# Reading a nanobody interface on an acyl-CoA N-acyltransferase, one substitution at a time

An exposed tryptophan on a helix gives this target site its character: a broad, mostly nonpolar side chain that can also offer a hydrogen bond. The target is an acyl-CoA N-acyltransferase, one of the enzymes that transfer an acyl group from coenzyme A to an amine. The binder is a nanobody. Both chains are numbered sequentially from their first residue.

Target sequence: MSNKSDPLNIRYRKANINDLPLIVTFLLEDELGKTRENKQSVLDQRYVDAFYKIDIDPNQYLMIVENDDEIIGTCHLTIMPSLTFTGQTRMQIEAVRVSEQFRGQKIGEWMMSAAINYGKSKGASIIQLTTNKKRLRAKKFYEKLGFEASHEGMKLYLEKKQ

Starting nanobody: QVQLQESGGGLVQAGGSLRLSCAASGNTISEYAFGWYRQAPGKEREFVAGIHWDATGYADSVKGRFTISRDNAKNTVYLQMNSLKPEDTAVYYCAAKNFDDSEKYWGQGTQVTVSS

Backbone model:
């Protein structure tokens, strides 16, 4: 039986459509995610439609992290070419989730390292993310990894109630 | 293809320390995961410690006593073994794997013997 702490058993790959039900489950397991995500037992078509938009975009990478054959985490990476800083490329990290049974076992550190190295391989020199202000443990985790909370995140919600 | 050569094994008294080295041949080992495994006589090979980028992992039996590290400039991975016990006696193997490859590359092994 593989040791869950052995990084040679951990790898990442691009998500495919068969991963989507589990990815949605990860999103729903987060307390804040439960208030934002569809809780139907049947996979909502809107998730499927969004997946294919992500999958076809060469600047987006939906990462799946596996320990042997078990999916244990996911994050969403977006490469952003930019004119600022004399044409530097940035990468945004979103939707960082680790399976509940693997939390506290440094899988989050591995996944963030993998994401950062993925960004470097795509020419990114700035890695950025936002985290909900209510997620105090996540903020400490990212600061430990060297992220700085140097900017304000601003959101404008354009969706109308139907 | 990656070739691995372990060194630093030997005989040491209980409570002592050793540092194992794993020299890798190759142009880019920074992307590879590296691990130390050990095999005592009559037992299966077991995981000891691993490193990939900055992430590390340890077997429960060695946590707090062993430290894995890497020096990408020297293409070398180290295992610092402190507070050694007779049950740490084994042949220690270095292994490497790229994140996108299913095949592990193994070194020849180096003997560590801890006397009581």
């Amino acid at each position: 039986m593989s040791n869950k702490s052995d990084p040679l058993n951990i790898r990442y790959r691009k998500a495919n459509i068969n991963d989507l039900p589990l990815i949605v489950t990860f999103l729903l397991e987060d307390e804040l995610g439960k208030t934002r995500e569809n809780k139907q037992s049947v996979l909502d078509q809107r998730y499927v439609d969004a997946f294919y938009k992500i999958d076809i975009d060469p600047n987006q990478y939906l990462m799946i992290v596996e320990n042997d054959d078990e999916i244990i985490g996911t994050c969403h990476l977006t490469i952003m070419p930019s004119l600022t800083f004399t044409g530097q490329t940035r990468m945004q990290i979103e939707a960082v989730r680790v399976s509940e049974q693997f939390r506290g076992q440094k899988i989050g550190e591995w996944m963030m390292s993998a994401a950062i190295n993925y960004g470097k391989s795509k020419g990114a020199s700035i890695i950025q993310l936002t985290t909900n202000k209510k997620r105090l443990r996540a903020k400490k985790f990212y600061e430990k990894l060297g992220f700085e909370a140097s900017h304000e995140g601003m959101k404008l919600y354009l969706e109308k109630k139907q | 293809q990656v070739q691995l050569q372990e060194s630093g094994g030997g005989l040491v008294q209980a409570g002592g320390s050793l540092r194992l080295s794993c020299a890798a041949s190759g142009n880019t080992i920074s992307e590879y995961a590296f691990g130390w495994y050990r095999q005592a006589p009559g037992k299966e090979r077991e995981f000891v410690a691993g490193i990939h980028w900055d992430a590390t992992g340890y077997a429960d039996s060695v946590k707090g006593r062993f430290t894995i590290s890497r020096d990408n400039a020297k293409n070398t991975v180290y295992l610092q073994m402190n507070s050694l016990k007779p049950e740490d006696t084994a042949v220690y193997y270095c292994a490497a794997k790229n994140f996108d490859d299913s095949e592990k590359y193994w070194g020849q092994g180096t003997q560590v013997t801890v006397s009581s």

The tryptophan is the target's W110. In the starting design it meets three residues of the binder's CDR2: H52, which also hydrogen-bonds to it, W53 and A55. W53 reaches further along the same helix, to the target's S113, A114 and N117. Elsewhere, the binder's framework residues Y37 and F47 sit against the target's N-terminal segment around D6 and P7, while its CDR1 and CDR3 touch L8 and Y12.

Every structure and every outcome below is a computer estimate; nothing here has been measured. Each variant is built on the running best, meaning the best-scoring design so far. Before reading past each heading, try to guess the result.

## G50N

The first variant makes one CDR2 substitution, G50N, and it scores far below the starting design, which stays the running best. G50 has only a marginal contact with the target's P7. With asparagine there, the model no longer settles on a trustworthy placement of the binder, so there are no new contacts to read. Asparagine brings a polar side chain where glycine has none, and the added bulk is probably unwelcome at this spot.

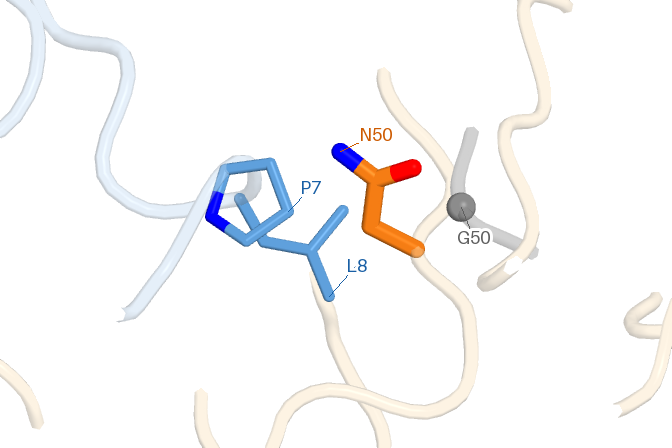
Close-up of G50N near the target's P7 and L8, with the old side chain in gray, the new one in orange and the target's residues in blue. Only one of the repeated predictions is pictured each time, with dashes for its possible hydrogen bonds; a bond that most other predictions lack is treated as absent in the text.

## S102R

This variant carries S102R, in CDR3, and it outperforms the starting design in silico, becoming the new running best. S102 has no steady contact with the target. R102 forms a salt bridge with the target's D69 and lies against R11. The closeness of two arginines is a cost in principle, but pairing with an acidic residue likely outweighs it.

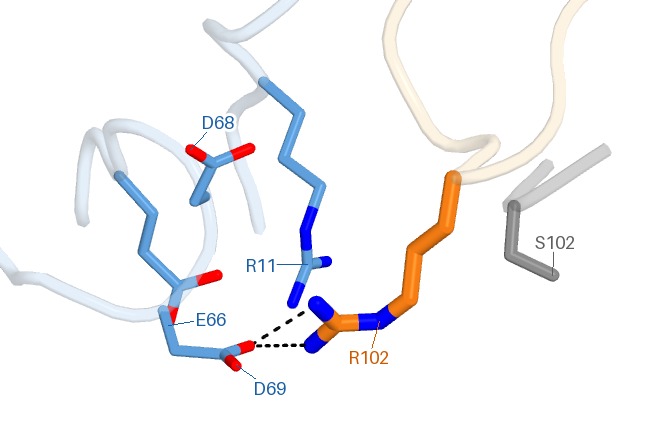
Close-up of S102R with the target's R11, E66, D68 and D69.

## F34S, I51M and G57K

Three substitutions arrive together, F34S in CDR1 with I51M and G57K in CDR2, and the variant scores far below the running best, which is unchanged. All three original residues sit at the edge of the contact: F34 grazes the target's L8, I51 grazes P7, and G57 grazes S5 and P7. The variant yields no reliable bound arrangement. F34S removes a large nonpolar side chain and G57K adds a charge, yet nothing here separates their effects or clears I51M.

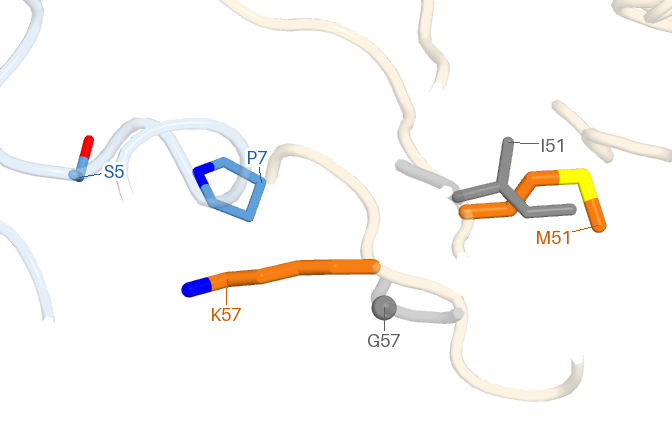
Close-up of G57K and I51M near the target's S5 and P7.

## W53E

Here the CDR2 tryptophan is replaced, W53E, and the substitution is computed to be highly unfavorable, so the running best stands. W53 lies across the target's Y12, W110, S113, A114 and N117, more residues than any other binder side chain touches in the starting design. With E53 the predicted placement falls apart. A small, charged side chain cannot replace that broad aromatic surface, which is a likely reason for the loss in this background.

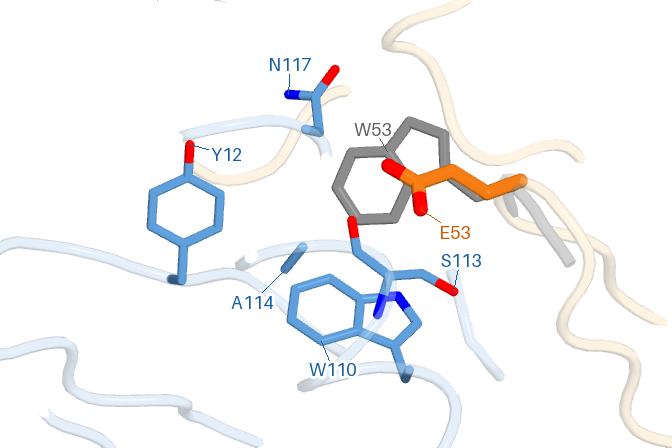
Close-up of W53E, laid onto the earlier design's pose, with the target's Y12, W110, S113, A114 and N117.

## A33V, H52F and F99P

This variant combines A33V in CDR1, H52F in CDR2 and F99P in CDR3, and it is predicted to strengthen binding; it becomes the running best. V33 keeps A33's contact with the target's L8 and adds P7 and W110. F52 gives up H52's hydrogen bond to W110 but still lies against that residue, reaches S113 and A114, and makes a hydrogen bond to S113 through its own backbone. P99 keeps F99's contact with Y12, adds W110, and shares a backbone-to-backbone hydrogen bond with Y12.

W53 shifts as well, gaining I116 while losing W110, A114 and N117. More nonpolar contact around W110 plausibly helps, but the three substitutions came together and none can claim the gain alone.

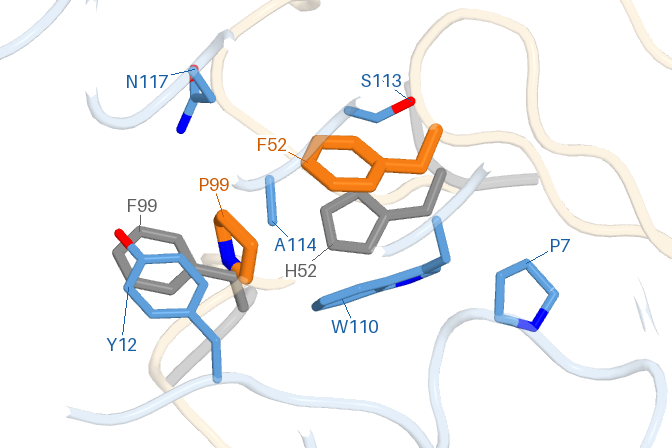
Close-up of F99P and H52F with the target's P7, Y12, W110, S113, A114 and N117.

## R102W

The next variant revisits the CDR3 arginine with R102W, and it falls far below the running best, which is kept. In the running best, R102 forms salt bridges with the target's E66 and D69 and hydrogen-bonds to the backbone of D68. With W102, the prediction offers no dependable pose. Tryptophan is large but uncharged, so it cannot pair with the two acids; that loss is the likeliest explanation.

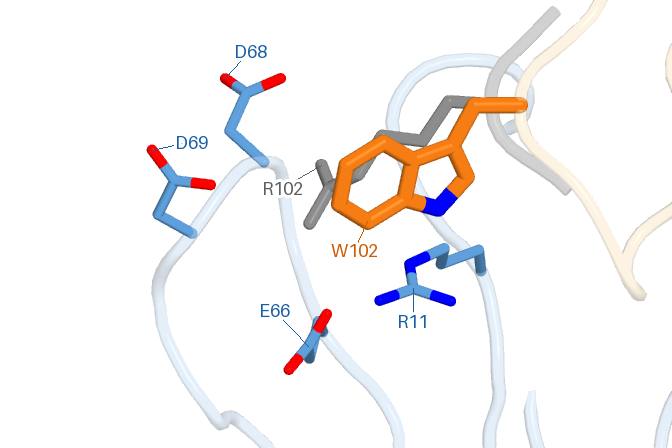
Close-up of R102W, laid onto the earlier design's pose, with the target's R11, E66, D68 and D69.

## S30K

A CDR1 substitution, S30K, underperforms the running best in silico, though less severely than the collapses above, and it is not carried forward. S30 only skims the target's N117 and K120. K30 places its positive charge close to that of K120, and repulsion between the two is a reasonable inference for the drop.

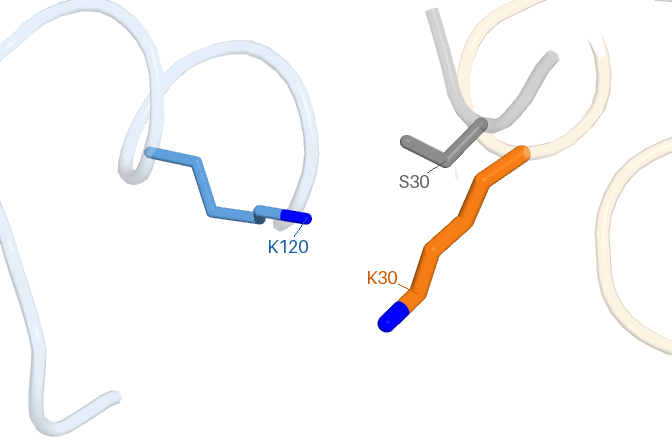
Close-up of S30K near the target's K120.

## W53Q

Position 53 is tested again, now with W53Q, and the variant scores far below the running best, which holds. In this background W53 rests on the target's S113 and I116. Q53 leaves the binder without a convincing placement. Glutamine is polar and smaller, so it probably gives up too much nonpolar contact, as glutamate may have done earlier.

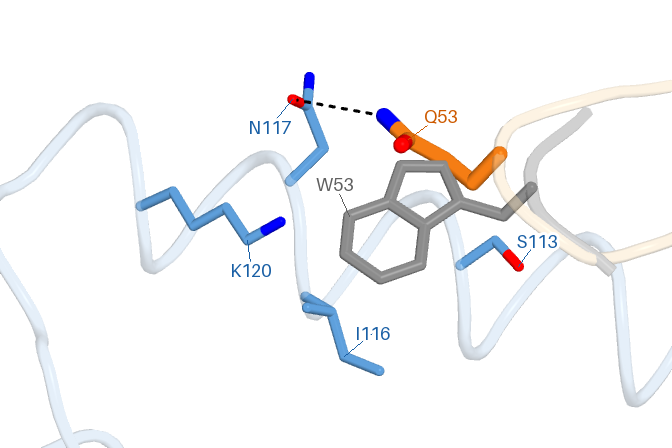
Close-up of W53Q with the target's S113, I116, N117 and K120.

## A55V

This variant makes the CDR2 substitution A55V, which is computed to be favorable, and it takes over as the running best. A55 touches the target's E109 and W110. V55 keeps E109, trades W110 for K106, and comes with a hydrogen bond and closer contact between W53 and N117. V33's contact with W110 drops out. Valine's slightly larger nonpolar side chain may simply fill this spot better than alanine's.

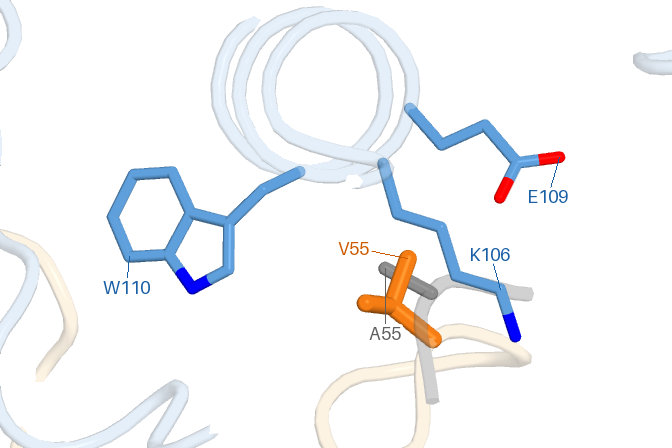
Close-up of A55V with the target's K106, E109 and W110.

## E31T

In CDR1, E31T scores level with the running best, so the earlier design is retained. E31 barely reaches the target's N117, while T31 hydrogen-bonds to N117 through its own backbone. The new bond brings no predicted advantage. Since it does not come from the threonine side chain, it says little about which side chain belongs here.

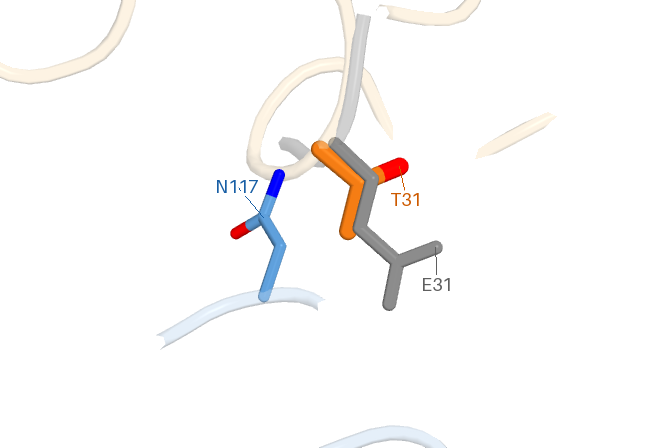
Close-up of E31T near the target's N117.

## F52Y, K97F and D100Y

Three substitutions come together, F52Y in CDR2 with K97F and D100Y in CDR3, and the result lies far below the running best, which does not change. Before the change, F52 covers the target's W110, S113 and A114; K97 lies on L8 and hydrogen-bonds to the backbone of I10; D100 rests against Y12. None of these contacts can be traced in the variant, because its pose is not credible. K97F certainly removes the side chain that bonds to I10, but the damage cannot be assigned to any one of the three.

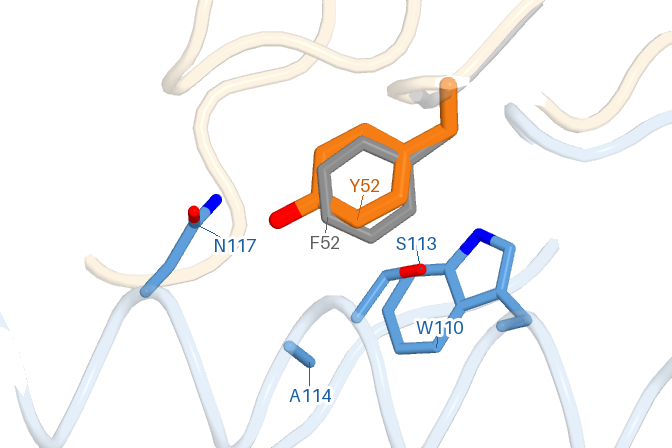
Close-up of F52Y, laid onto the earlier design's pose, with the target's W110, S113, A114 and N117.

## F34V

F34V, in CDR1, is predicted to bind about as well as the running best, and it is not adopted. Both F34 and V34 only graze the target's L8, and V33 regains contact with W110 without a visible payoff. Both side chains are nonpolar, and with so little contact at stake, a neutral result is unsurprising.

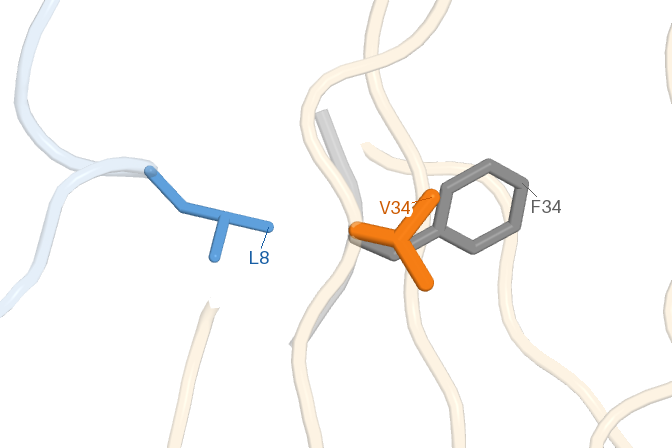
Close-up of F34V near the target's L8.

## G57Y

Next comes G57Y, in CDR2, and this variant scores above the running best and replaces it. G57 hardly touches the target, grazing only S5. Y57 covers P7 and K106, and its side chain hydrogen-bonds to the backbone of K106. Elsewhere, E31 gains a backbone hydrogen bond to N117, V33 meets W110 again, and Y37 gains contact with D6. Tyrosine suits this edge plausibly because it offers both an aromatic surface and a polar group.

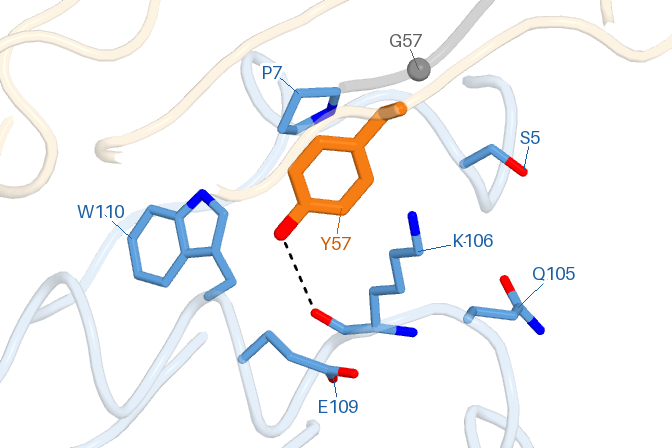
Close-up of G57Y with the target's S5, P7, Q105, K106, E109 and W110.

## F34V again

F34V returns on the new background, and again it is computed to be neutral, so the running best stays. Contact with the target's L8 remains marginal. W53 loses its hydrogen bonds to N117 and to the backbone of S113, yet the score hardly moves, and the contacts do not explain why.

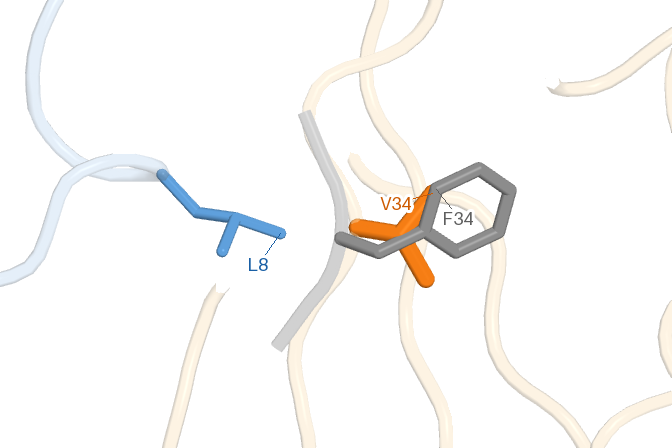
Close-up of F34V near the target's L8, on the later background.

## W53E again

W53E also returns, and this time it roughly matches the running best, which is still kept. W53 now touches the target's S113, I116, N117 and K120, with hydrogen bonds to N117 and to the backbone of S113. E53 keeps contact with S113 and the hydrogen bond to N117, and adds a salt bridge with K120. That charge pairing may offset the lost aromatic contact. Why glutamate is tolerated here but not in the earlier background is not something the contacts settle.

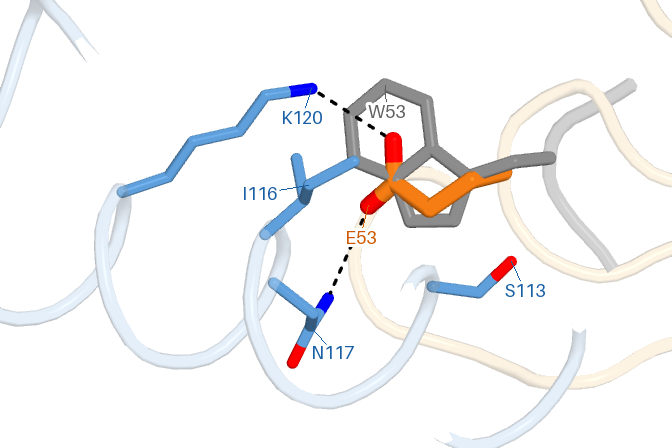
Close-up of W53E with the target's S113, I116, N117 and K120, on the later background.

## E31T again

E31T is tried once more and is again indistinguishable in score from the running best, which is retained. Both E31 and T31 make a backbone hydrogen bond to the target's N117. With the same bond on either side of the change, a neutral outcome makes sense, even though R102 loses its hydrogen bond to the backbone of D68.

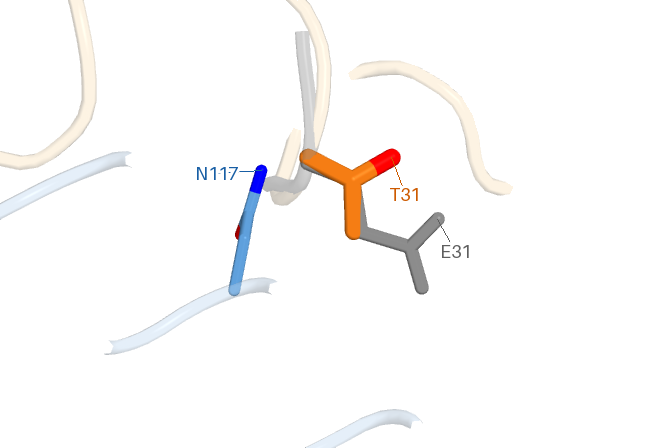
Close-up of E31T near the target's N117, on the later background.

## The final design

The best design overall is the one reached with G57Y. Relative to the start it carries A33V, H52F, A55V, G57Y, F99P and S102R, and it is predicted to bind far better than the starting nanobody, with a confidently modelled interface.

Final nanobody: QVQLQESGGGLVQAGGSLRLSCAASGNTISEYVFGWYRQAPGKEREFVAGIFWDVTYYADSVKGRFTISRDNAKNTVYLQMNSLKPEDTAVYYCAAKNPDDREKYWGQGTQVTVSS

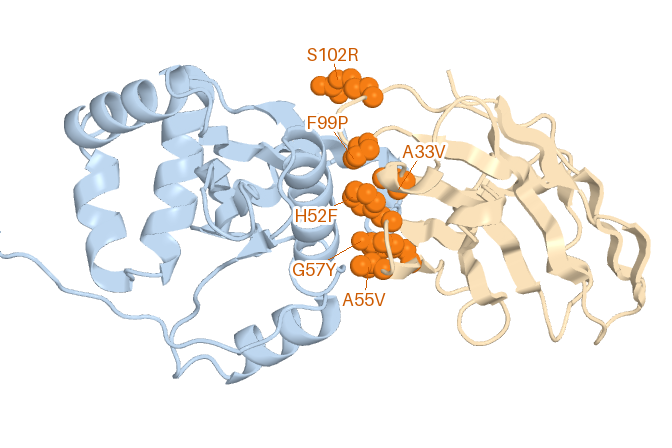
The whole final complex, with the target in pale blue, the binder in pale orange and the side chains that differ from the start as orange spheres.

## What this target wants from a binder

Around the target's W110 and its helix, the predictions favor nonpolar side chains from the binder: phenylalanine at 52, valine at 33 and proline at 99. Those three arrived together, so their separate worth is unknown. Valine at 55, tested alone, is favored over alanine beside K106 and E109.

Position 53 faces S113, I116, N117 and K120. Tryptophan is the safest choice in these predictions. Glutamine fails in the one background where it is tried; glutamate fails early but is tolerated late, when it can pair with K120.

At the acidic patch of E66 and D69, position 102 wants a positive charge. Arginine is favored over both serine and tryptophan, even with the target's R11 close by. Near K120 the preference reverses: a lysine at position 30 is predicted to weaken binding.

At the edge by P7 and K106, tyrosine at 57 is favored over glycine. Lysine there was tried only within a failing trio, so its own effect is open. Positions 31 and 34 tolerate the single swaps tested, glutamate to threonine and phenylalanine to valine, and offer little to gain from them.

Finally, the predictions advise leaving G50 as glycine, at least in preference to asparagine, and not changing F52, K97 and D100 together as tested here. Y37, F47 and K104 also touch the target in the final model, but they were never varied, so their importance remains an assumption.